Interviewer: Let's start with the two partners. The target is an RNA-binding S4 domain-containing protein from Alphaproteobacteria, possibly one domain of a longer chain. Target sequence: MPETPTEGLRLDKWLWRARFFKTRGLAAKTAEKGFRLNGERSRKTHALVRPGDVLTFRQGAEVRVVRVRALGTRRGPAPEAATLFEDLDPPTAGAGR
The binder is a nanobody, numbered sequentially along the chain shown. Starting design: QVQLQESGGGLVQAGGSLRLSCAASGRLSSTRVKGWFRQAPGKEREFVAAVSSRGGRTYNADSVKGRFTISRDNAKNTVSLQMNSLKPEDTAVYYCAALSRSYDDPYISFYWGQGTQVTVSS

The two are predicted to dock like this:
Amino acid sequence: MPETPTEGLRLDKWLWRARFFKTRGLAAKTAEKGFRLNGERSRKTHALVRPGDVLTFRQGAEVRVVRVRALGTRRGPAPEAATLFEDLDPPTAGAGR
Amino acid sequence: QVQLQESGGGLVQAGGSLRLSCAASGRLSSTRVKGWFRQAPGKEREFVAAVSSRGGRTYNADSVKGRFTISRDNAKNTVSLQMNSLKPEDTAVYYCAALSRSYDDPYISFYWGQGTQVTVSS
């Protein structure tokens, strides 16, 4: 039997739940251009992420470095989504971001 | 040519301490985030700690919180990991990592050192 996704959440779905991208399609397209999971290169949009994992990916012109805190249960409002990750390289307040 | 070089690994008894160091050179000296990952035999590589050049914030995995302290010295282009109260489960190869800025790598810049072995005996 192939591996099941029961221990984690698909990368494209998690990125969408965490509100890094408006749609799963955008998340998948961005992941196909390349990302890193705990430093390992991947383009697999269905790669499983788990709490504690570190993701490096592009969001627009920015490189985001985030640690997964939780997988969540849905794409909720922004305050709920912000609880799903820890930003390891947050933008500075003076940049208007 | 090696642009990240780890040092300070070795054998230590449980409860002991070690300090890892990582020297960055070339374009890696200016990366925004530097840190440490580790990989124990038969396990996946896991995050240990990171430090950001923006604001100097540090981050630790839950499993090492309170025991490991990451620091950086921008003048020397080094990042260090002070590891206290070591446990046998901390045994792993420790890898220094550096992230470049977004414009340098189509895969998202992420660079590894060669690794340094840390062995904690009971």
How does it sit?

Designer: It reaches the target with all three CDRs and part of its framework. In CDR1, binder Arg32 forms a salt bridge with target Asp89, and Val33 packs against the same residue. In CDR2, Tyr59 lies on target Glu86 and Leu88 and hydrogen-bonds to the backbone of Asp87. In CDR3, Leu99 packs on target Val65, Tyr107 on Gly34 and Arg41, and Phe110 on Arg36 and Gly39, while the backbones of Asp105 and Ile108 hydrogen-bond to Arg58 and Arg36. From the framework, Arg45 pairs with target Glu40, and Phe37, Phe47 and Trp112 add packing. So the target offers an acidic stretch around Asp89, a basic one around Arg36 and Arg41, and greasy patches between them.

Interviewer: How firm is all this?

Designer: Structures and outcomes alike are computed, not measured, so an experiment could disagree.

Interviewer: Take two CDR3 residues that touch the target, Leu99 and Phe110. If Leu99→Trp/Phe110→Thr were made, would binding to the target suffer?

Designer: Yes, predicted binding suffers, and the running best stays the starting design. Leu99 packs on target Val65 and Phe110 on Arg36 and Gly39, but the mutant settles into no pose reliable enough to read new contacts from. A bulkier ring at 99 and a smaller, polar side chain at 110 could each disturb the packing; the pair can't say which matters.

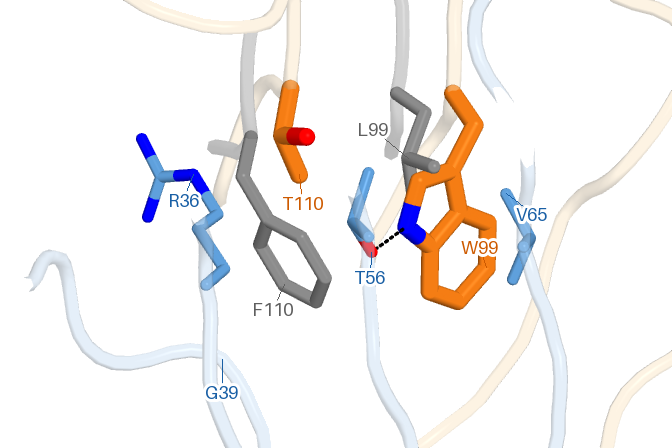
Leu99→Trp/Phe110→Thr, with the old side chains in gray, the new ones in orange and target residues Arg36, Gly39, Thr56 and Val65 in blue. The close-ups each come from a single predicted structure, whose polar contacts are dashed; the text counts only contacts that most of the models share.

Interviewer: Tyr107, also in CDR3, lies against target Gly34 and Arg41. Is Tyr107→His tolerated without loss of affinity?

Designer: Yes, it is tolerated, with predicted affinity about unchanged, though that earns it no place in the running best. Histidine keeps no steady contact with the target. Elsewhere, binder Arg54 picks up a hydrogen bond to target Thr92, which may offset some of the loss.

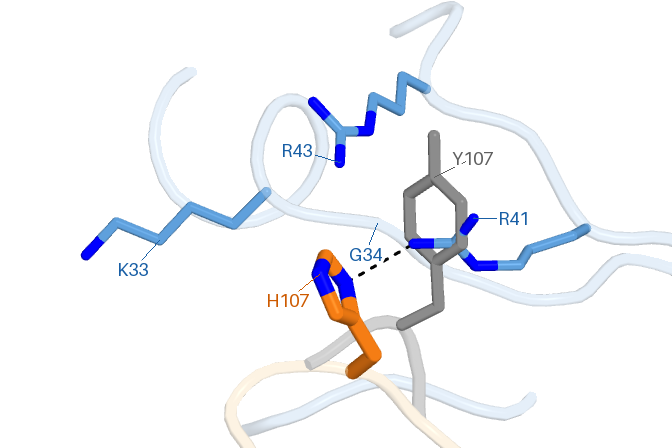
Tyr107→His beside target residues Lys33, Gly34, Arg41 and Arg43.

Interviewer: Now Ser52 in CDR2, which only grazes target Leu88, and Ser102 in CDR3, which has no steady contact. Is Ser52→Tyr/Ser102→Lys something I'd regret ordering, binding-wise?

Designer: Probably; predicted binding gets worse, and the running best is unchanged. The model finds no dependable placement for either new side chain. Tyrosine is far larger than serine and may crowd the space near Leu88, but the lysine could equally be at fault.

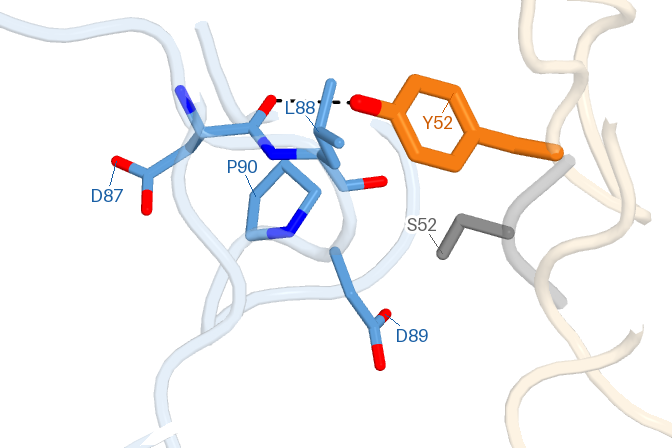
Ser52→Tyr near target residues Asp87, Leu88, Asp89 and Pro90.

Interviewer: Val33 in CDR1 packs on target Asp89, and Arg54 in CDR2 lightly touches Thr92. If Val33→Asn/Arg54→Lys were made, would binding to the target suffer?

Designer: Yes, and the predicted loss is large, so the running best stands. The new contacts can't be trusted, as the pose is uncertain. Lysine keeps the positive charge at 54, so the polar asparagine in place of greasy valine is a plausible culprit, but nothing here separates the two.

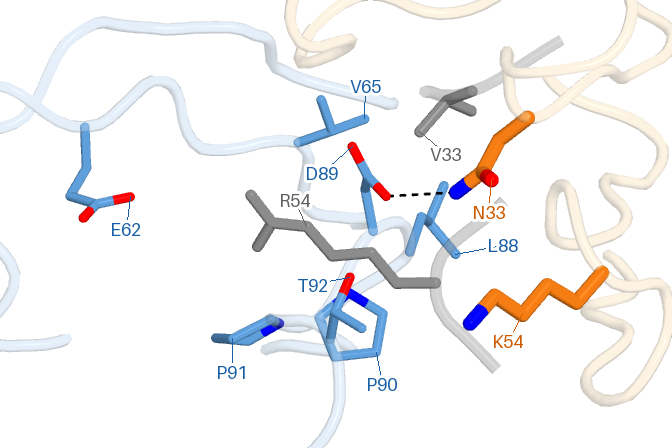
Val33→Asn/Arg54→Lys with surrounding target residues, including Val65, Leu88, Asp89 and Thr92.

Interviewer: Back to Leu99, on target Val65. Is Leu99→Tyr tolerated without loss of affinity?

Designer: Yes, with predicted affinity about the same, so leucine stays in the running best. Tyrosine packs on both Val63 and Val65, as a large side chain with an aromatic face can. Binder Arg54 also gains a salt bridge with Asp89 and a hydrogen bond to the backbone of Pro90, and Arg32 packs on Asp89. Those extra contacts bring no predicted gain, a caution against simply counting them.

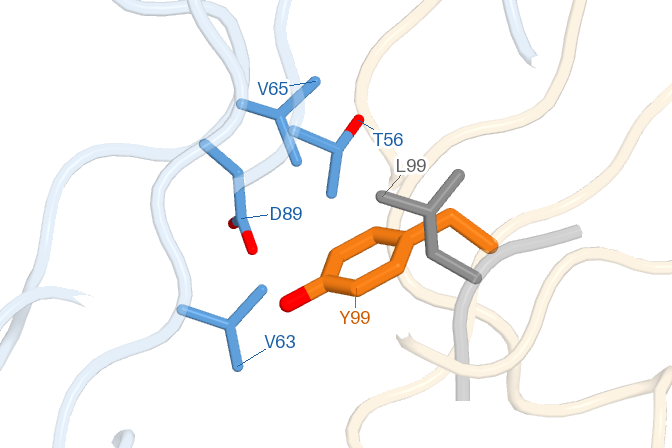
Leu99→Tyr beside target residues Thr56, Val63, Val65 and Asp89.

Interviewer: Next, two CDR3 residues with little to do at the interface: Arg101 has no steady contact, and Pro106 just brushes target Arg58. Is Arg101→Asp/Pro106→Gly something I'd regret ordering, binding-wise?

Designer: No, it is predicted to improve binding by a large margin, and both replacements go into the running best. Yet Asp101 still makes no steady contact, and Gly106 only grazes Lys33 and Arg58. The visible gains are in other loops: binder Arg54 now forms a salt bridge with Asp89 and a hydrogen bond to its backbone, and Arg32 packs on Asp89. Glycine is more flexible than proline, so CDR3 may settle differently, but the contacts don't prove it or divide the credit.

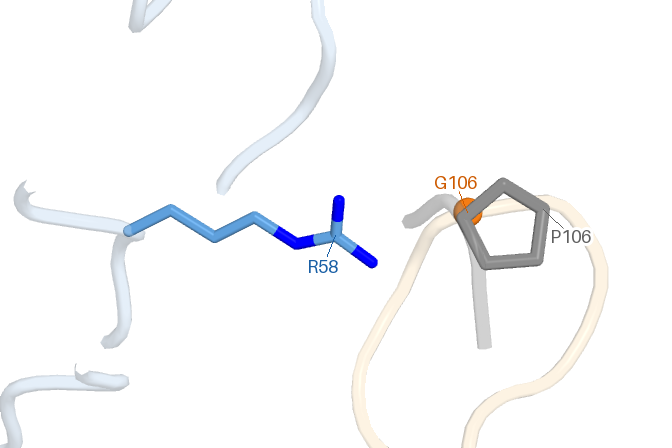
Pro106→Gly near target residue Arg58.

Interviewer: Phe110 again, this time alone, with its ring on target Arg36 and Gly39. If Phe110→Ala were made, would binding to the target suffer?

Designer: No, it is predicted to hold about steady, and the running best keeps phenylalanine. Alanine still packs on Arg36 but loses Gly39, as expected of a much smaller side chain. This ring seems to contribute less than its size suggests.

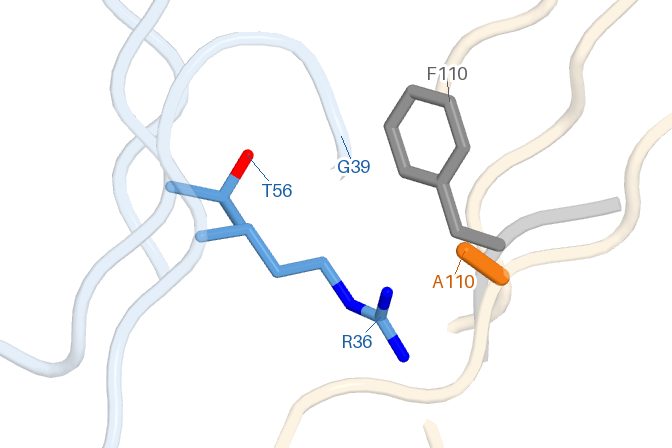
Phe110→Ala with target residues Arg36, Gly39 and Thr56.

Interviewer: Asp104 in CDR3 forms a salt bridge with target Arg41. Is Asp104→Asn tolerated without loss of affinity?

Designer: Yes, predicted affinity is about unchanged, and aspartate remains in the running best. Asparagine has no charge, so the salt bridge goes and only a faint touch on Arg41 is left. That one ion pair appears dispensable, perhaps because other CDR3 residues also sit near this arginine.

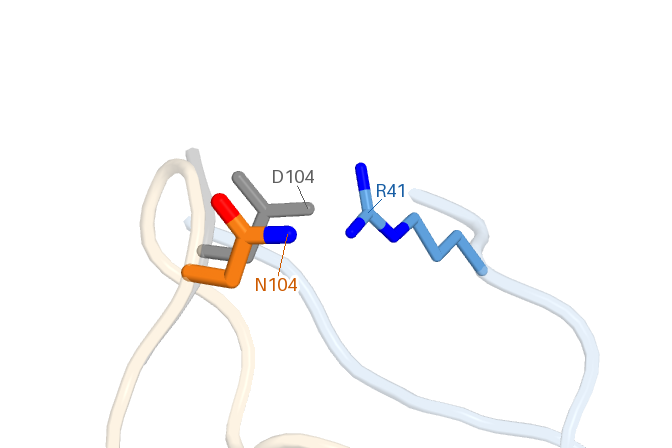
Asp104→Asn beside target residue Arg41.

Interviewer: Ser52 now hydrogen-bonds to target Asp89. Is Ser52→Asn something I'd regret ordering, binding-wise?

Designer: No, it is predicted to improve binding, and Asn52 joins the running best. The hydrogen bond moves from Asp89 to the backbone of Leu88. Asparagine is polar and only modestly larger than serine, which may suit this spot. The contacts don't fully explain the gain, since Phe47 stops packing on Leu88 and Tyr107 on Ser42.

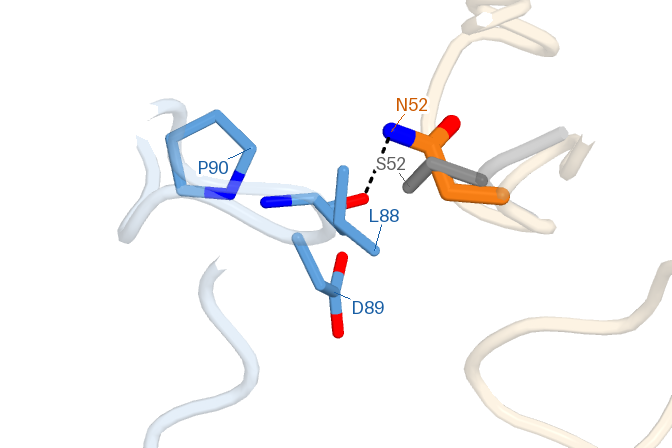
Ser52→Asn near target residues Leu88, Asp89 and Pro90.

Interviewer: In the running best, Tyr107 packs on target Gly34, Phe35, Arg36 and Arg41 and hydrogen-bonds to Arg43. If Tyr107→Asp were made, would binding to the target suffer?

Designer: Yes, it is predicted to suffer, so tyrosine stays in the running best. The aspartate does form salt bridges with Arg36 and Arg41, but binder Asp104 and Asp105 both lose theirs with Arg41. The new acid probably competes with the old ones for the same arginine, while the tyrosine's broad packing shrinks to Arg41 alone.

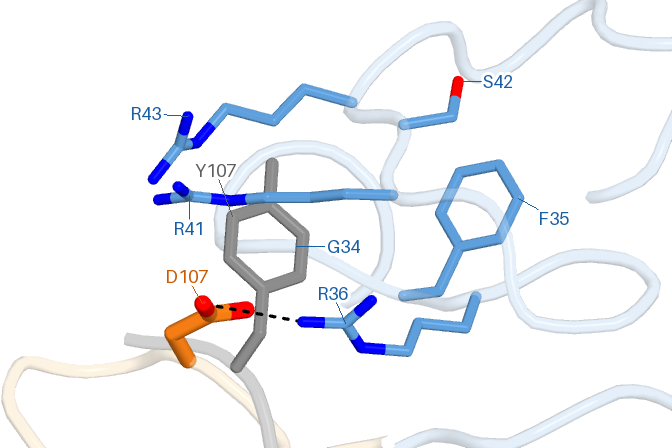
Tyr107→Asp among target residues Gly34, Phe35, Arg36, Arg41, Ser42 and Arg43.

Interviewer: Over to CDR1. Arg32 pairs with and packs on target Asp89, and hydrogen-bonds to the backbone of Val63. Is Arg32→Ser tolerated without loss of affinity?

Designer: No, affinity is predicted to drop sharply, and the running best keeps its arginine. Serine is short and uncharged, and it holds no steady contact. Binder Asn52 also loses its bond to the backbone of Leu88. New contacts from Phe47, Asp105 and Tyr107 evidently don't compensate. The likely reason is the lost positive charge facing Asp89.

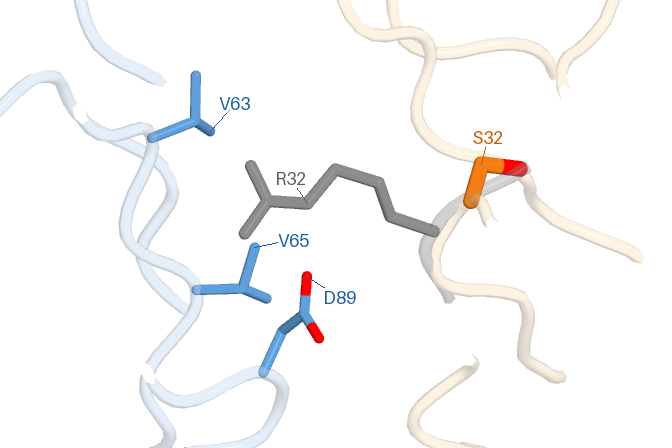
Arg32→Ser beside target residues Val63, Val65 and Asp89.

Interviewer: Asn52 hydrogen-bonds to the backbone of target Leu88. Is Asn52→Phe something I'd regret ordering, binding-wise?

Designer: Probably; predicted binding gets far worse, and asparagine stays in the running best. No trustworthy pose emerges, so the new contacts can't be read. Phenylalanine is bulky and has no side-chain group to replace that hydrogen bond, and either could explain the fall.

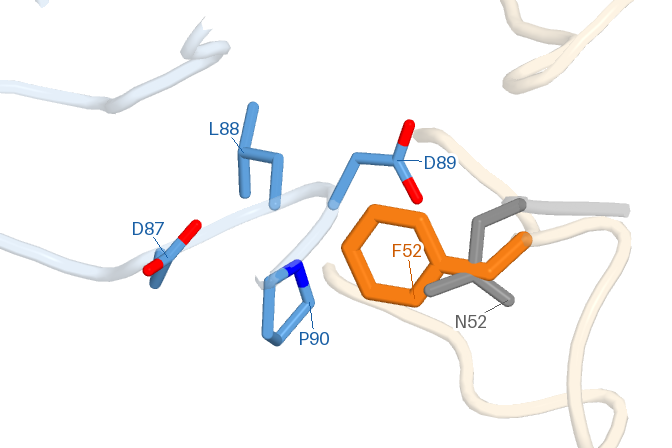
Asn52→Phe near target residues Asp87, Leu88, Asp89 and Pro90.

Interviewer: Asp104 once more, paired with target Arg41. If Asp104→Trp were made, would binding to the target suffer?

Designer: Yes, it is predicted to suffer, and the running best still carries aspartate. Tryptophan finds no steady partner on the target, though Arg32 gains some packing on Val63. Asparagine also gives up the charge here without a predicted penalty, so tryptophan's bulk is the likelier problem.

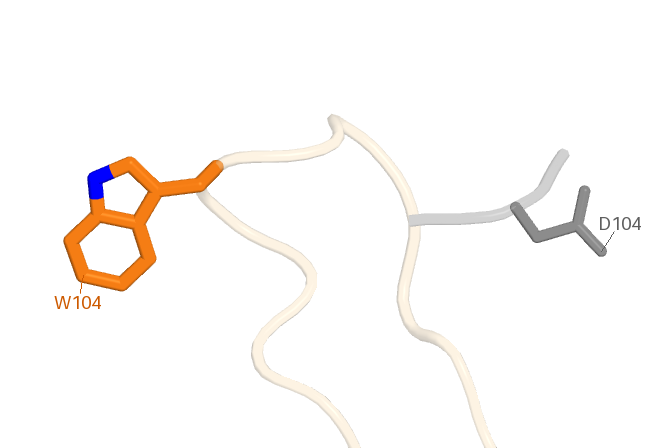
Asp104→Trp, with the old binder laid onto the new pose; no target residue is close enough to be drawn.

Interviewer: Now both arginines that reach Asp89: Arg32, and Arg54, which also hydrogen-bonds to the backbones of Asp89 and Pro90. Is Arg32→Thr/Arg54→Tyr tolerated without loss of affinity?

Designer: No, a large loss is predicted, and both arginines stay in the running best. Threonine only skims Asp89, and tyrosine only skims Thr92. The Asn52 bond to Leu88 goes too, while a new salt bridge between binder Asp62 and target Arg67 fails to rescue the mutant. Removing two positive charges beside an acidic residue is a sensible explanation, though the shares can't be split.

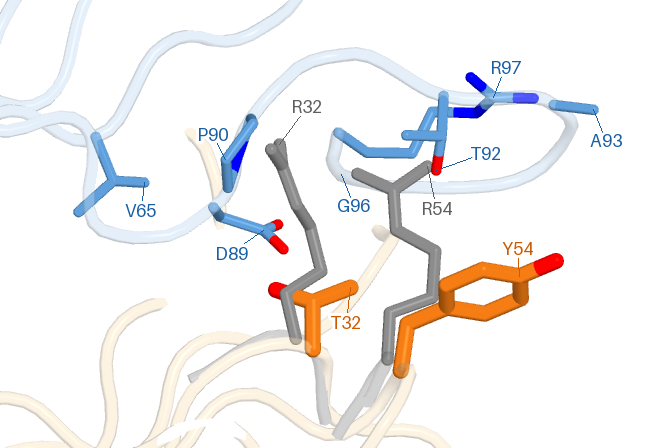
Arg32→Thr/Arg54→Tyr with surrounding target residues, including Val65, Asp89, Pro90 and Thr92.

Interviewer: What about reversing the charge at 32? Is Arg32→Asp something I'd regret ordering, binding-wise?

Designer: Probably; predicted binding gets far worse, and Arg32 remains in the running best. The aspartate makes no steady contact, and an acid here would be expected to repel target Asp89. The disturbance reaches CDR3, where Asp105 loses its salt bridge with Arg41 and Tyr107 its packing on Phe35 and Arg36.

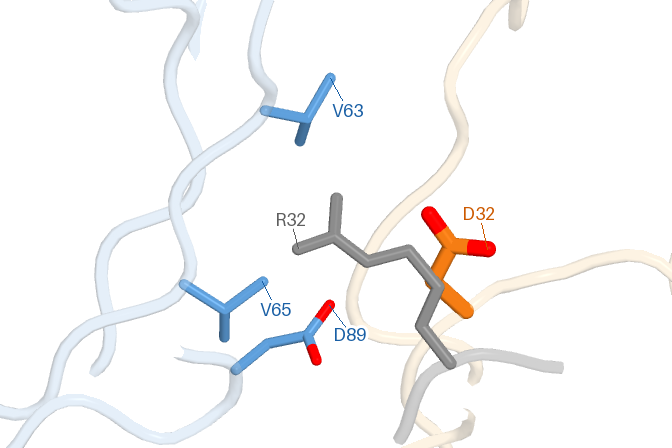
Arg32→Asp beside target residues Val63, Val65 and Asp89.

Interviewer: Arg54 again, now with Ile108, a CDR3 residue that packs on target Thr56 and Val63 while its backbone bonds to Arg36. If Arg54→Trp/Ile108→Leu were made, would binding to the target suffer?

Designer: Yes, it is predicted to suffer, and neither replacement enters the running best. Tryptophan swaps Arg54's polar contacts with Asp89 and Pro90 for packing on Ala95. Leucine keeps the backbone bond and Val63 but drops Thr56. The lost charge at 54 looks like the larger change, but the pair leaves that open.

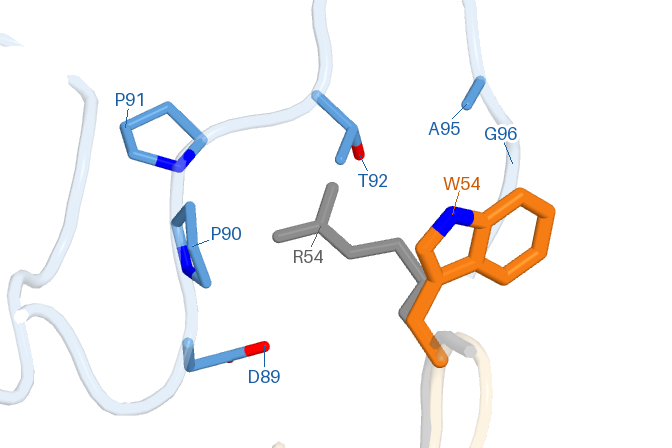
Arg54→Trp among target residues including Asp89, Pro90, Thr92 and Ala95.

Interviewer: Thr31 in CDR1 neighbors Arg32 but has no steady contact itself. Is Thr31→Ile tolerated without loss of affinity?

Designer: Yes, and predicted affinity even improves, so Ile31 joins the running best. Isoleucine doesn't contact the target steadily either. The one visible gain is a salt bridge between binder Asp62 and target Arg67, away from the replacement. How the two are linked, if they are, the contacts don't show.

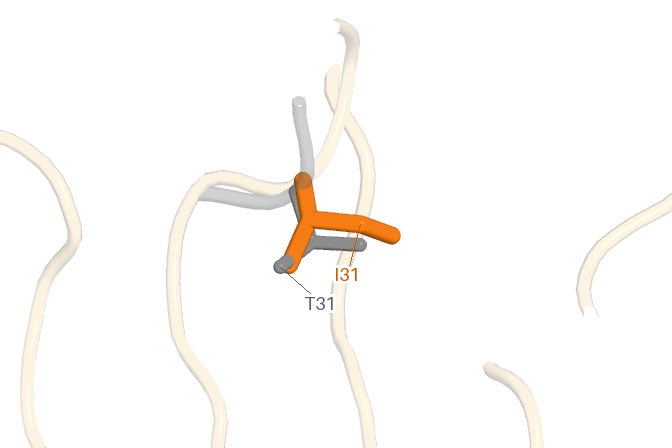
Thr31→Ile in CDR1; no target residue is close enough to be drawn.

Interviewer: Leu99 now packs on target Thr56 and Val65, and Tyr107 on Gly34, Phe35, Arg41 and Arg43, with a hydrogen bond to Arg43. Is Leu99→Thr/Tyr107→Asp something I'd regret ordering, binding-wise?

Designer: Not really; predicted binding is about unchanged, and the running best stays as it is. Threonine only lightly touches Thr56 and Val65. Asp107 again pairs with Arg36 and Arg41 while Asp104 and Asp105 lose Arg41, and the Asp62 salt bridge goes as well. Small gains by Val33, Arg54 and Ile108 may balance this. Why Asp107 costs nothing overall here, unlike before, isn't clear.

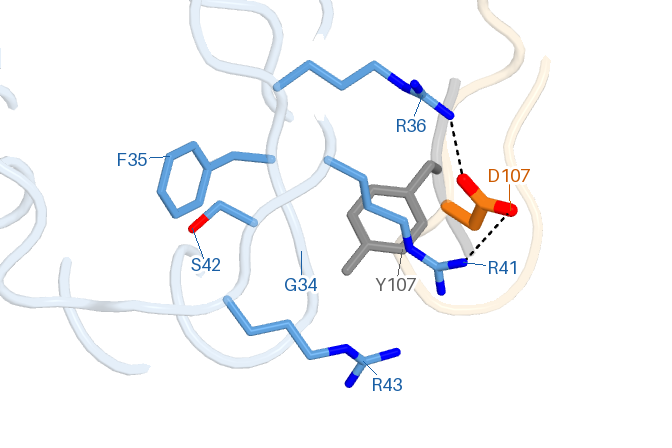
Tyr107→Asp, one of the two replacements, among target residues Gly34, Phe35, Arg36, Arg41, Ser42 and Arg43.

Interviewer: And a gentler pair at two familiar positions. If Arg32→Lys/Tyr107→Phe were made, would binding to the target suffer?

Designer: No, it is predicted to hold about steady, so the running best keeps Arg32 and Tyr107. Lysine retains the salt bridge and packing on Asp89 and packs on Val63, though without arginine's hydrogen bond to that residue's backbone. Phenylalanine loses the hydrogen bond to Arg43 but keeps the aromatic packing and adds Ser42. Preserving charge at one site and the ring at the other probably explains the tolerance.

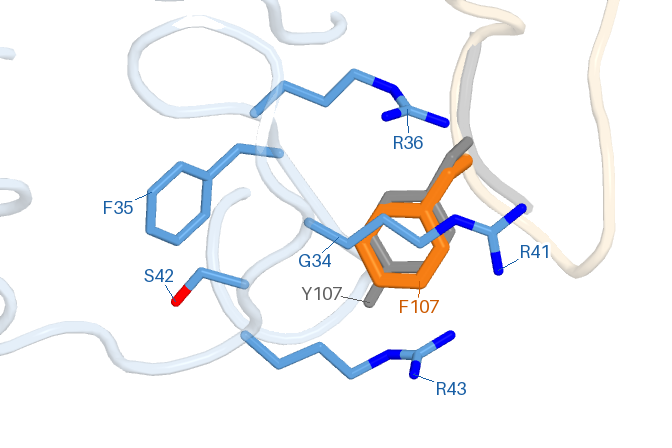
Tyr107→Phe, one of the two replacements, among target residues Gly34, Phe35, Arg36, Arg41, Ser42 and Arg43.

Interviewer: Which design comes out on top?

Designer: The one carrying Thr31→Ile/Ser52→Asn/Arg101→Asp/Pro106→Gly, predicted to bind far better than the starting design. Final design: QVQLQESGGGLVQAGGSLRLSCAASGRLSSIRVKGWFRQAPGKEREFVAAVNSRGGRTYNADSVKGRFTISRDNAKNTVSLQMNSLKPEDTAVYYCAALSDSYDDGYISFYWGQGTQVTVSS

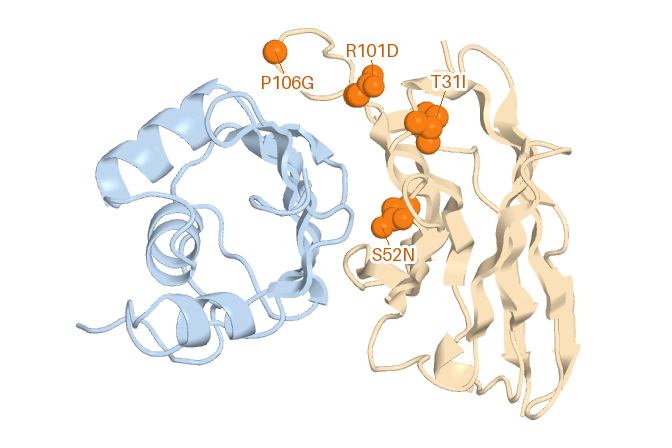
The whole final complex, with the target in pale blue, the binder in pale orange and the side chains that differ from the start as orange spheres.

Interviewer: So what does this target want from a binder?

Designer: Above all, the predictions favor a positive charge at binder position 32, facing target Asp89. Serine and aspartate there each cost a great deal, while lysine, tested alongside Tyr107→Phe, holds up. Arginine at 54 looks useful against the same acidic stretch, but every replacement there comes with a second one, so that advice is softer. At 52, they favor a small polar side chain, with asparagine better than serine; phenylalanine does badly, and tyrosine does too, though in a pair.

Interviewer: And in CDR3?

Designer: Around target Arg36 and Arg41, they favor keeping Tyr107 or another aromatic, though histidine also passes in the starting design. Adding an acid at 107 is risky: it costs binding alone, but not when paired with Leu99→Thr. At 104, aspartate or asparagine serves, and tryptophan is best avoided. Position 99 accepts leucine or tyrosine against the valines, and Phe110 can shrink to alanine without a clear loss.

Interviewer: Any broader lesson?

Designer: Match charge to charge near Asp89, and avoid bulk at 52 and 104. And don't ignore residues that miss the target: Ile31, and the Asp101 and Gly106 pair, come with predicted gains that their own contacts don't explain.